Biochemist: The target is a DNA repair protein from Gammaproteobacteria, and the sequence may be only one domain of it. The binder is a nanobody, and residues are numbered straight along each chain.

Target sequence: MFIQHLNREQQSALYHFSKQLIAADGHIDERETLLLETIVAQCSENVDLDRTFDLVELSALFSEYSEKMAFLIELVGVGYADQTLQESENNFIKHIAETIGVELPRLEELKNWVQRQMALVAEAQKLLGV

Starting nanobody: QVQLVESGGGSVQAGGSLRLSCAASGYNPNIINTAWFRQAPGKGDERVAVIYRKLGTTNYADSVKGRFTISQDNAKNTVYLQMNSLKPEDTALYYCASKRLIGFYGPSENWGQGTQVTVSS

Here is the predicted structure of the unmutated complex.
Amino acid sequence: MFIQHLNREQQSALYHFSKQLIAADGHIDERETLLLETIVAQCSENVDLDRTFDLVELSALFSEYSEKMAFLIELVGVGYADQTLQESENNFIKHIAETIGVELPRLEELKNWVQRQMALVAEAQKLLGV
Amino acid sequence: QVQLVESGGGSVQAGGSLRLSCAASGYNPNIINTAWFRQAPGKGDERVAVIYRKLGTTNYADSVKGRFTISQDNAKNTVYLQMNSLKPEDTALYYCASKRLIGFYGPSENWGQGTQVTVSS
């Protein structure tokens, strides 16, 4: 739950790039709608869902390394929503990480951490019968 | 803990209309969506409509498209199901469920007890 570490503009960027990551063909199915709504539910009430970002804006968006890490953790979580990360999604996330100045070995650490966290959540849901 | 209370059920002649309400009592942050389900005698549960709180997206079962409309009043924490052109096959127990985030465990659902809708020929 790292979205609360992001400001409103950074949350708008998270939504924008998450949408690009999952909606490559422009059609958003109900599973993808649920994923995007889950992100928005954690954002500030006045987050701008129509805002777009270019790479120059993205590269300047973060002042703290912890904000970059929070952003990438959430974006990686979107990519792993079906328990796998497709090559195109992986390449998109690598490009984002390079743009905001996060080293690729560090990105790999994040990806491994997200996978383990999602496995623990799945186990807990089975134990609770959900 | 959140409780959902349905109201607006009852008996109506075929072709009539009813409006169901799903009111959330208690504090209810981080709602993702609210859905209406129905259970007719001898049948499994059917999700008839869903509305997503922030995005406003709606989806309907094919059996009710064009006749039912889901809407929300977020200031009142209430979701509505407007049911028009009712048919006897719409007779069922109608209940709502809301999905919300609860920390690391992901989305969780709360369920209402339901309100009976009976449509006579």

How does this starting design sit?

Structural biologist: Mostly on one target helix, running from about Glu30 to Gln42. A structure prediction model supplies both the poses and the rankings here, and no experiment has checked either. In the nanobody's first binding loop (CDR1), Ile32 rests on the target's Glu37. In CDR2, Tyr52 hydrogen-bonds to target Glu30 and covers Thr33, Leu34 and Glu37, Lys54 forms a salt bridge with target Glu45, and Leu55 sits among target Tyr15, Leu36 and Glu37. In CDR3, Leu101 touches target Thr38 and Gln42, and Phe104 touches Gln117. Framework Arg47 pairs with target Glu30.

Biochemist: Round 1 takes that CDR3 phenylalanine: phenylalanine 104 to tryptophan. What happens?

Structural biologist: The prediction hardly moves, so the starting design remains the current lead. Phe104 lies against the target's Gln117, while Trp104 lies against its Met1 instead. One modest aromatic contact seems to have been traded for another.

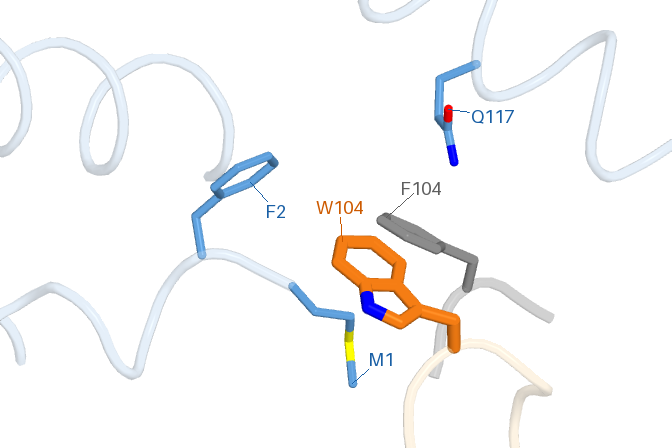
Phenylalanine 104 to tryptophan, old side chain gray and new one orange, with target residues Met1, Phe2 and Gln117 in blue. These views use one predicted model apiece and draw its polar contacts as dashes; the text goes by what most predictions agree on, which may be fewer bonds.

Biochemist: Round 2 moves to CDR2, with tyrosine 52 to asparagine. How does it fare?

Structural biologist: It is predicted to destabilize the complex, and the lead stays put. Tyr52 has its hydrogen bond to target Glu30 and its packing on Thr33, Leu34 and Glu37; the model cannot settle Asn52 anywhere. Asparagine is probably too small and polar to replace that aromatic surface.

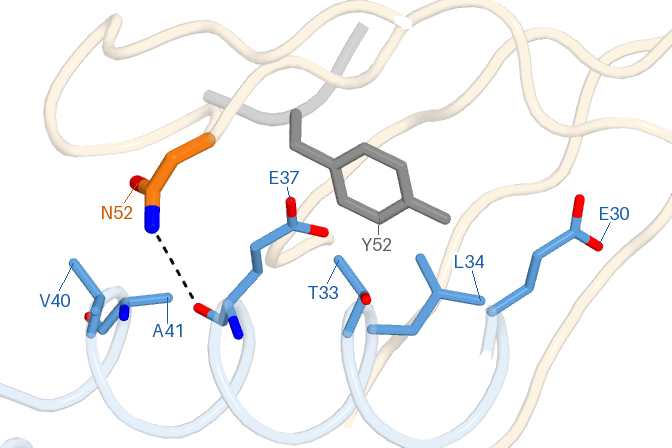
Tyrosine 52 to asparagine, near target residues Glu30, Thr33, Leu34, Glu37, Val40 and Ala41.

Biochemist: Round 3 puts a long, positive side chain there: tyrosine 52 to arginine. The target has Glu30 and Glu37 nearby, so does charge help?

Structural biologist: Arg52 is expected to make a weaker binder, and it is not kept. No reliable position emerges for its side chain, so the tyrosine's contacts have no clear replacement. Nearby acids alone do not appear to make up for the lost aromatic packing.

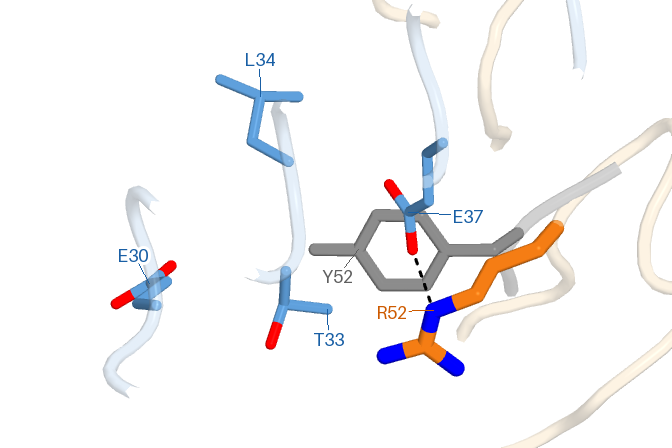
Tyrosine 52 to arginine, near target residues Glu30, Thr33, Leu34 and Glu37.

Biochemist: Round 4 goes back to CDR3 with leucine 101 to glycine. What does removing the side chain do?

Structural biologist: It brings a predicted loss, so Leu101 stays. Leu101 packs against the target's Thr38 and Gln42. Glycine has no side chain to fill that space, which probably explains the result, and the model is unsure where the residue sits.

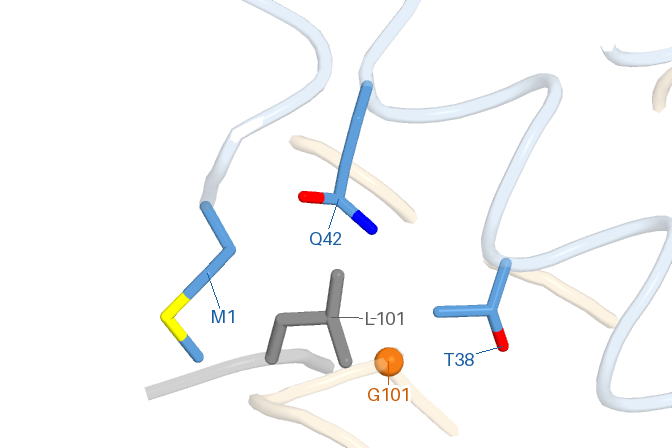
Leucine 101 to glycine, near target residues Met1, Thr38 and Gln42.

Biochemist: Round 5 keeps the charge but changes its shape: lysine 54 to arginine, in CDR2. What is the outcome?

Structural biologist: A large predicted gain, and Arg54 enters the current lead. Like Lys54, it keeps the salt bridge to target Glu45, the packing on Val40 and a backbone hydrogen bond to Glu37. Its side chain adds hydrogen bonds to the target's backbone at Val40, Cys43, Ser44 and Glu45. Arginine's larger charged group, able to form several hydrogen bonds, likely suits this spot where the helix gives way to a loop.

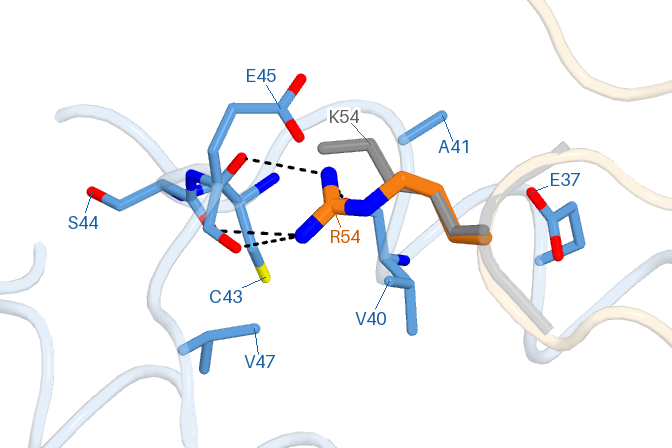
Lysine 54 to arginine, near target residues Glu37, Val40, Ala41, Cys43, Ser44, Glu45 and Val47.

Biochemist: Round 6 tests that position with a greasy side chain, arginine 54 to isoleucine. Does it hold up?

Structural biologist: It is predicted to destabilize the complex by a wide margin, so Arg54 remains. Ile54 still packs on the target's Glu37 and Val40 and adds Ala41, but the salt bridge to Glu45 and the side chain's hydrogen bonds to the loop are gone. Isoleucine can offer neither charge nor hydrogen bonds, which is the likely cost.

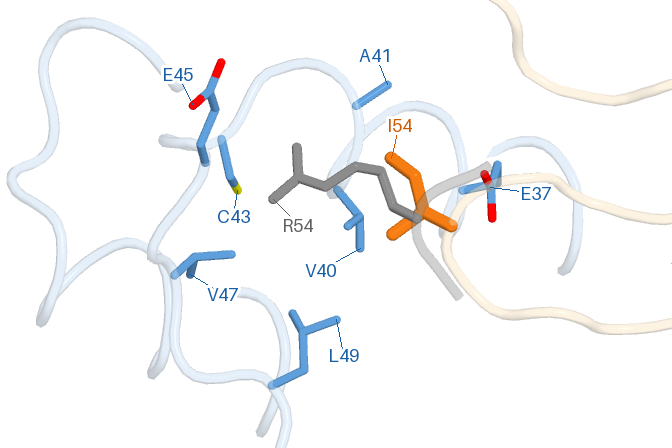
Arginine 54 to isoleucine, near target residues Glu37, Val40, Ala41, Cys43, Glu45, Val47 and Leu49.

Biochemist: Round 7 tries a large aromatic instead, arginine 54 to phenylalanine. Is size enough?

Structural biologist: Not by this prediction: Phe54 is expected to be a weaker binder than the lead, which stands. The ring reaches target Glu37, Val40 and Ala41, but again without the polar links to Glu45 and the loop backbone. Tyr52 also loses its hydrogen bond to target Glu30. Extra greasy surface does not seem to pay for the missing polar contacts.

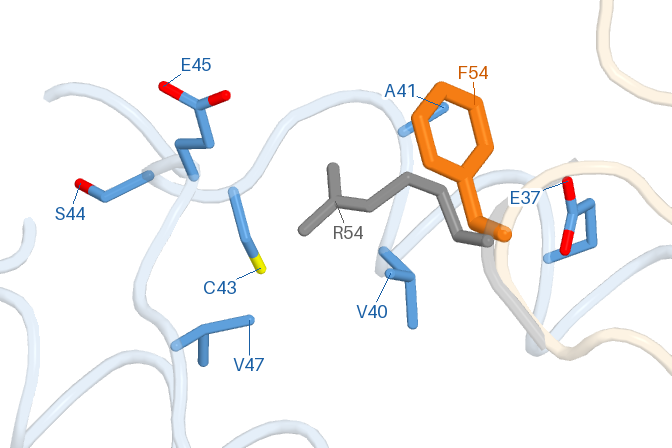
Arginine 54 to phenylalanine, near target residues Glu37, Val40, Ala41, Cys43, Ser44, Glu45 and Val47.

Biochemist: In round 8, tyrosine 52 to histidine keeps a ring but a smaller, more polar one. What is predicted?

Structural biologist: A large loss, and Tyr52 is retained. The histidine has no dependable placement against the target, whereas the tyrosine covers Thr33, Leu34 and Glu37 and bonds to Glu30. A smaller polar ring seems a poor substitute, though the contacts don't explain why the drop is so large.

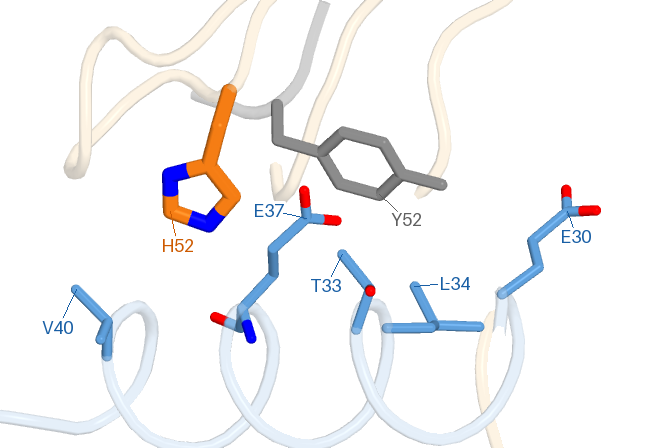
Tyrosine 52 to histidine, near target residues Glu30, Thr33, Leu34, Glu37 and Val40.

Biochemist: Round 9 makes the side chain tiny: tyrosine 52 to serine. And now?

Structural biologist: The complex is predicted to be less stable, so the lead is unchanged. Ser52 touches only the target's Glu37. Nearby, Arg53 and Arg54 lose backbone hydrogen bonds to Glu37, though Asn33 gains a hydrogen bond to it and Leu55 picks up Val40. Serine is probably just too small to cover what tyrosine covers.

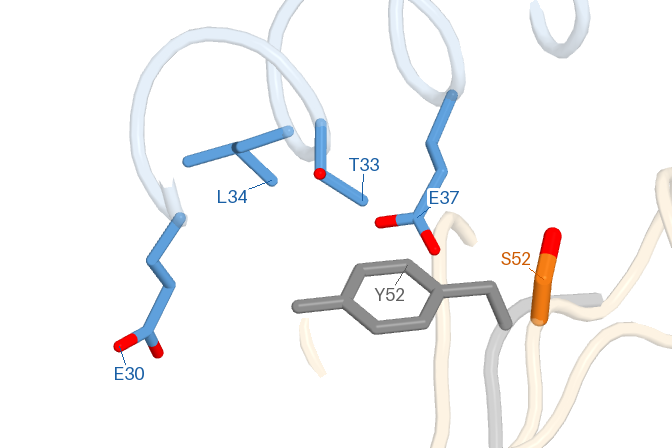
Tyrosine 52 to serine, near target residues Glu30, Thr33, Leu34 and Glu37.

Biochemist: Round 10 turns to CDR1 with isoleucine 32 to leucine, the same atoms in a different shape. Does that matter?

Structural biologist: It does: there is a clear predicted gain, and Leu32 joins Arg54 in the current lead. Ile32 rests on target Glu37 alone, while Leu32 reaches Leu34 as well, and Lys99 in CDR3 now packs there too. Leucine's shape probably fits this greasy patch better. The gain comes even though Tyr52 gives up its hydrogen bond to Glu30 and Arg53 its backbone bond to Glu37.

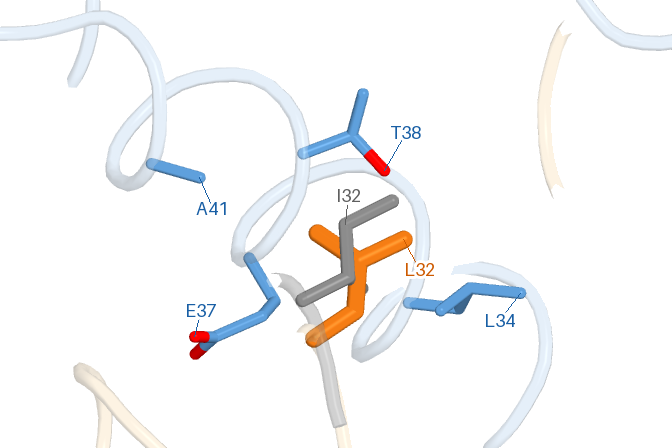
Isoleucine 32 to leucine, near target residues Leu34, Glu37, Thr38 and Ala41.

Biochemist: Round 11 makes three changes at once: isoleucine 31 to valine, tyrosine 52 to lysine and leucine 101 to valine. What comes of the set?

Structural biologist: It is expected to be a much weaker binder, and none of the three is kept. Ile31 only grazes target Glu37, but Tyr52 packs on Thr33, Leu34 and Glu37, and Leu101 on Thr38 and Gln42. All three replacements lack a trustworthy position. Losing tyrosine's aromatic surface may well contribute, but the shares cannot be separated.

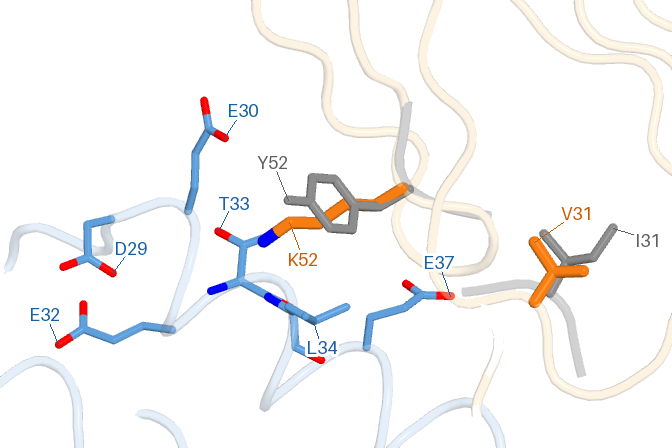
Tyrosine 52 to lysine and isoleucine 31 to valine, laid onto the earlier design's pose, near target residues Asp29, Glu30, Glu32, Thr33, Leu34 and Glu37.

Biochemist: Round 12 returns to CDR2 with arginine 54 to tyrosine, an aromatic that carries a hydroxyl. Does that bridge the two needs?

Structural biologist: A loss is predicted, so Arg54 stays. Tyr54 packs on target Glu37, Val40 and Ala41, and Arg53 regains its backbone bond to Glu37. Gone are the arginine's contact with Glu45 and its side chain's hydrogen bonds to the backbone of Val40 and Ser44. One uncharged hydroxyl apparently cannot stand in for arginine.

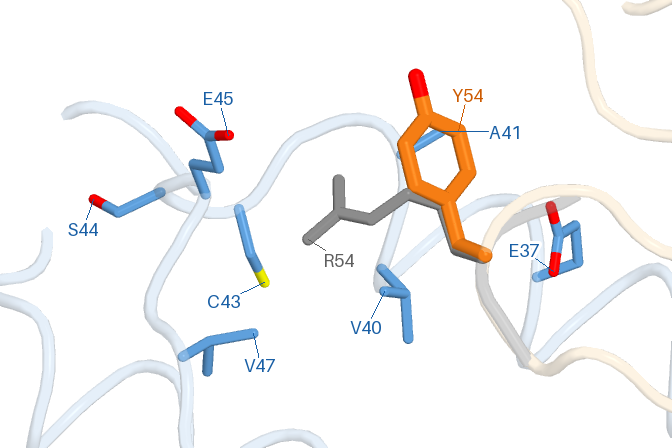
Arginine 54 to tyrosine, near target residues Glu37, Val40, Ala41, Cys43, Ser44, Glu45 and Val47.

Biochemist: Round 13 reworks CDR3 with phenylalanine 104 to tryptophan, glycine 106 to valine and proline 107 to tyrosine. How does the trio do?

Structural biologist: Together they are predicted to stabilize the complex, a clear gain, and all three enter the current lead. Phe104 sits on the target's Val121 and Ala124; Trp104 spreads over Met1, Ile73, Trp113, Val114 and Gln117. Val106 packs on Val121 and Gln125, where Gly106 had almost nothing. Tyr107 packs on Leu34 and Thr38 and hydrogen-bonds to Thr38, where Pro107 had no lasting contact. Unchanged Tyr105 shifts, giving up Gln125 and Leu128 for Leu35, Thr38 and Gly77. The larger side chains probably bury more surface, but the credit belongs to the set.

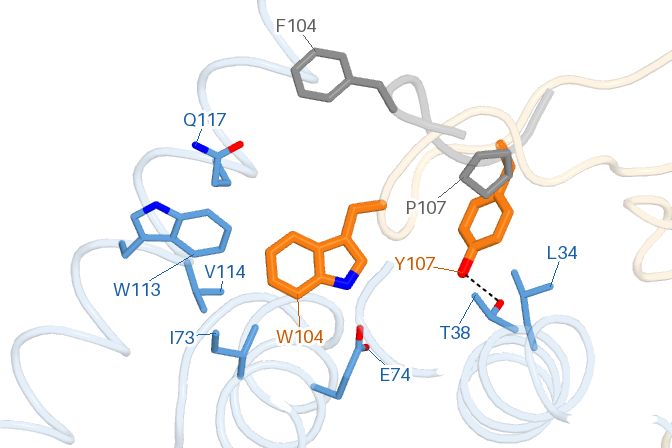
Phenylalanine 104 to tryptophan and proline 107 to tyrosine, with the old binder laid onto the new pose, near target residues Leu34, Thr38, Ile73, Glu74, Trp113, Val114 and Gln117.

Biochemist: Round 14 removes one hydroxyl: tyrosine 105 to phenylalanine. Is it needed?

Structural biologist: The prediction is essentially level, so the lead keeps Tyr105. Phe105 still packs on target Leu35, Thr38, Gly77, Val78 and Met118, missing only Ala81, and Trp104 gains a hydrogen bond to Glu74. The ring seems to matter more here than the hydroxyl.

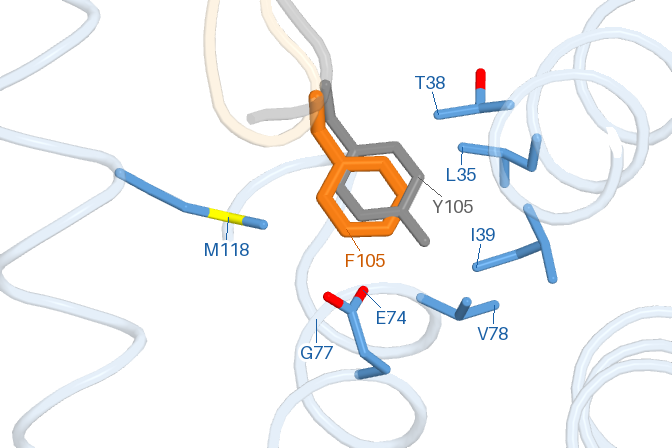
Tyrosine 105 to phenylalanine, near target residues Leu35, Thr38, Ile39, Glu74, Gly77, Val78 and Met118.

Biochemist: Round 15 combines threonine 57 to leucine in CDR2 with tyrosine 105 to valine and tyrosine 107 to methionine in CDR3. What is the verdict?

Structural biologist: A predicted loss, with none of the changes carried forward. Leu57 scarcely meets target Thr33, which Thr57 packs against. Val105 leaves the tyrosine's broad site for Gln125, and Met107 trades Leu34 and Thr38 for Leu128. Trp104 also loses Ile73 and Val114. Removing two aromatic rings probably weakens CDR3's hold, but the round cannot apportion blame.

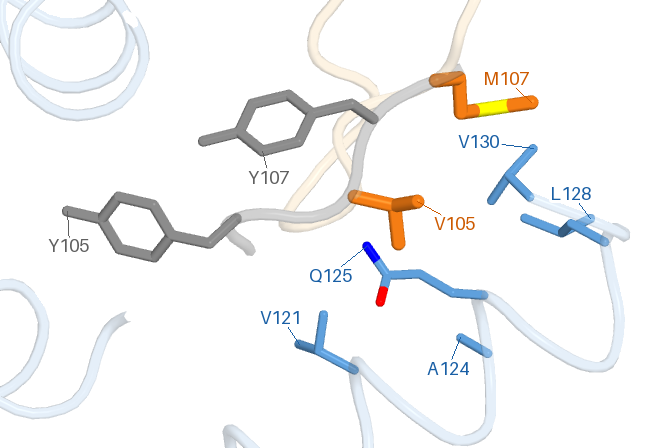
Tyrosine 105 to valine and tyrosine 107 to methionine, with the old binder laid onto the new pose, near target residues Val121, Ala124, Gln125, Leu128 and Val130.

Biochemist: Round 16 asks about CDR1 again, with leucine 32 to serine. What does a small polar residue do?

Structural biologist: It is predicted to destabilize the complex severely, so Leu32 stays. The leucine packs on target Leu34 and Glu37; Ser32 has only a faint touch on Glu37. Thr57 also loses Thr33, and Trp104 loses Ile73. Serine likely offers too little greasy surface for this patch.

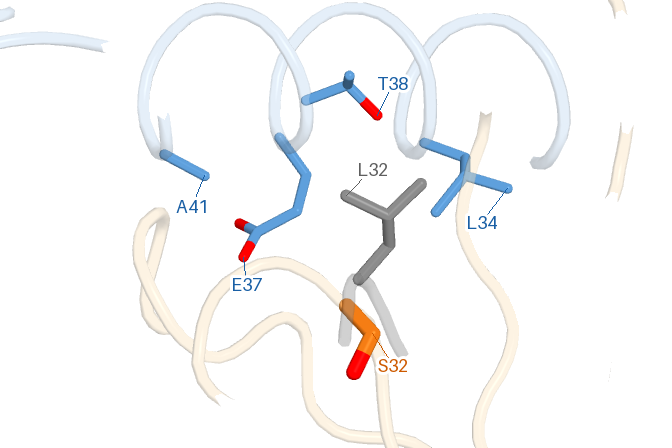
Leucine 32 to serine, near target residues Leu34, Glu37, Thr38 and Ala41.

Biochemist: Round 17 changes tyrosine 52 to aspartate, leucine 55 to lysine and tyrosine 107 to serine. How does that set come out?

Structural biologist: As a much weaker binder, by prediction, and the lead is untouched. Tyr52 packs on target Thr33, Leu34 and Glu37; Leu55 on Tyr15, Leu36 and Glu37; Tyr107 on Leu34 and Thr38. None of their replacements can be placed with confidence. Swapping greasy surface for charged or small polar groups is a plausible cause, with no way to rank the three.

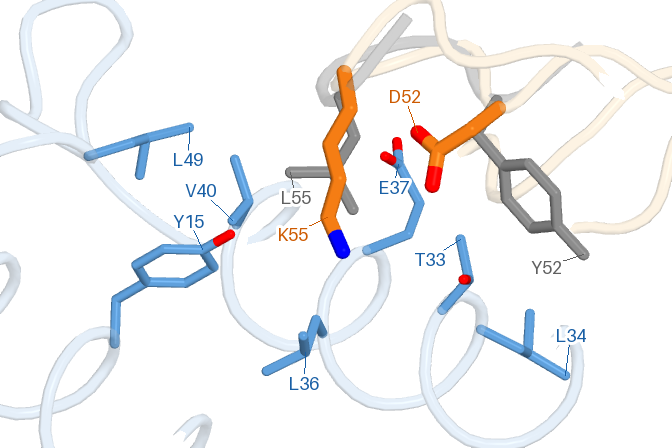
Leucine 55 to lysine and tyrosine 52 to aspartate, laid onto the earlier design's pose, near target residues Tyr15, Thr33, Leu34, Leu36, Glu37, Val40 and Leu49.

Biochemist: Round 18 pairs leucine 32 to phenylalanine with two CDR3 changes, lysine 99 to glycine and tyrosine 107 to leucine. Where does it land?

Structural biologist: Far below the lead, with a large predicted loss, so nothing is adopted. Phe32 actually touches more of the target, adding Thr38 and Ala41 to Leu34 and Glu37. But Gly99 and Leu107 have no stable contacts, and Arg54 loses its backbone bond to, and packing on, Glu37. The lost contacts may outweigh the phenylalanine's gains, though its own effect stays hidden.

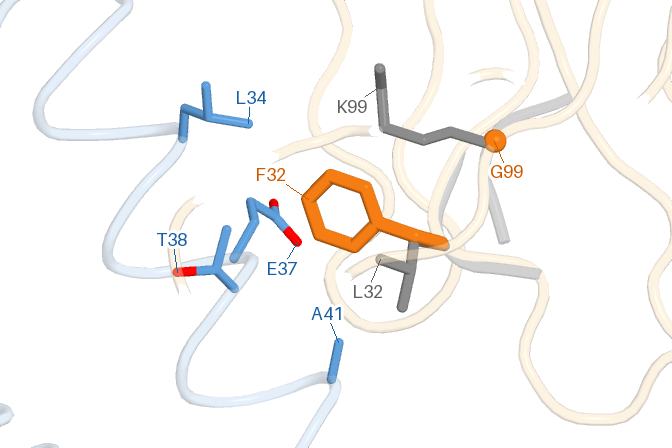
Leucine 32 to phenylalanine and lysine 99 to glycine, with the old binder laid onto the new pose, near target residues Leu34, Glu37, Thr38 and Ala41.

Biochemist: Which design stands at the end, then?

Structural biologist: The one from round 13, carrying Leu32, Arg54, Trp104, Val106 and Tyr107. It is predicted to be a far stronger binder than the starting design.

Best design: QVQLVESGGGSVQAGGSLRLSCAASGYNPNILNTAWFRQAPGKGDERVAVIYRRLGTTNYADSVKGRFTISQDNAKNTVYLQMNSLKPEDTALYYCASKRLIGWYVYSENWGQGTQVTVSS

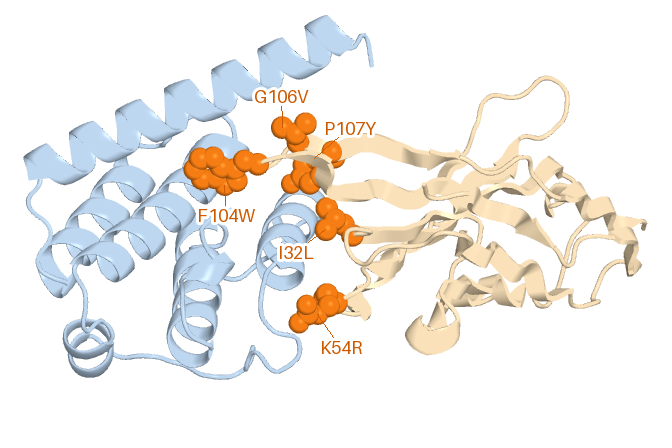
The whole complex, target pale blue and binder pale orange, with the side chains that differ from the start shown as orange spheres.

Biochemist: So what does this target want from a binder?

Structural biologist: The predictions favor a greasy, aromatic surface along the helix, with a positive charge at its end. At 54, arginine is best: lysine ranks well below it, and isoleucine, phenylalanine and tyrosine all lose to it, so avoid giving up the charge near target Glu45. At 52, keep tyrosine; all six replacements fall short, two of them only within sets. Its packing may matter more than its bond to target Glu30, since the lead improves without that bond, but no phenylalanine tests this.

At 32, leucine beats isoleucine, and serine does badly; phenylalanine is unresolved. At 101, leucine is favored over glycine, with valine seen only in a set. Position 105 appears to want an aromatic ring, with or without the hydroxyl. Tryptophan 104, valine 106 and tyrosine 107 are favored as a group, and tryptophan 104 alone does nothing noticeable in the starting design. Leu55, Thr57 and Lys99 hold useful-looking contacts, but their replacements are tested only in combination, so keeping them is a cautious choice. Above all, avoid small or polar side chains where the binder covers the target's Leu34.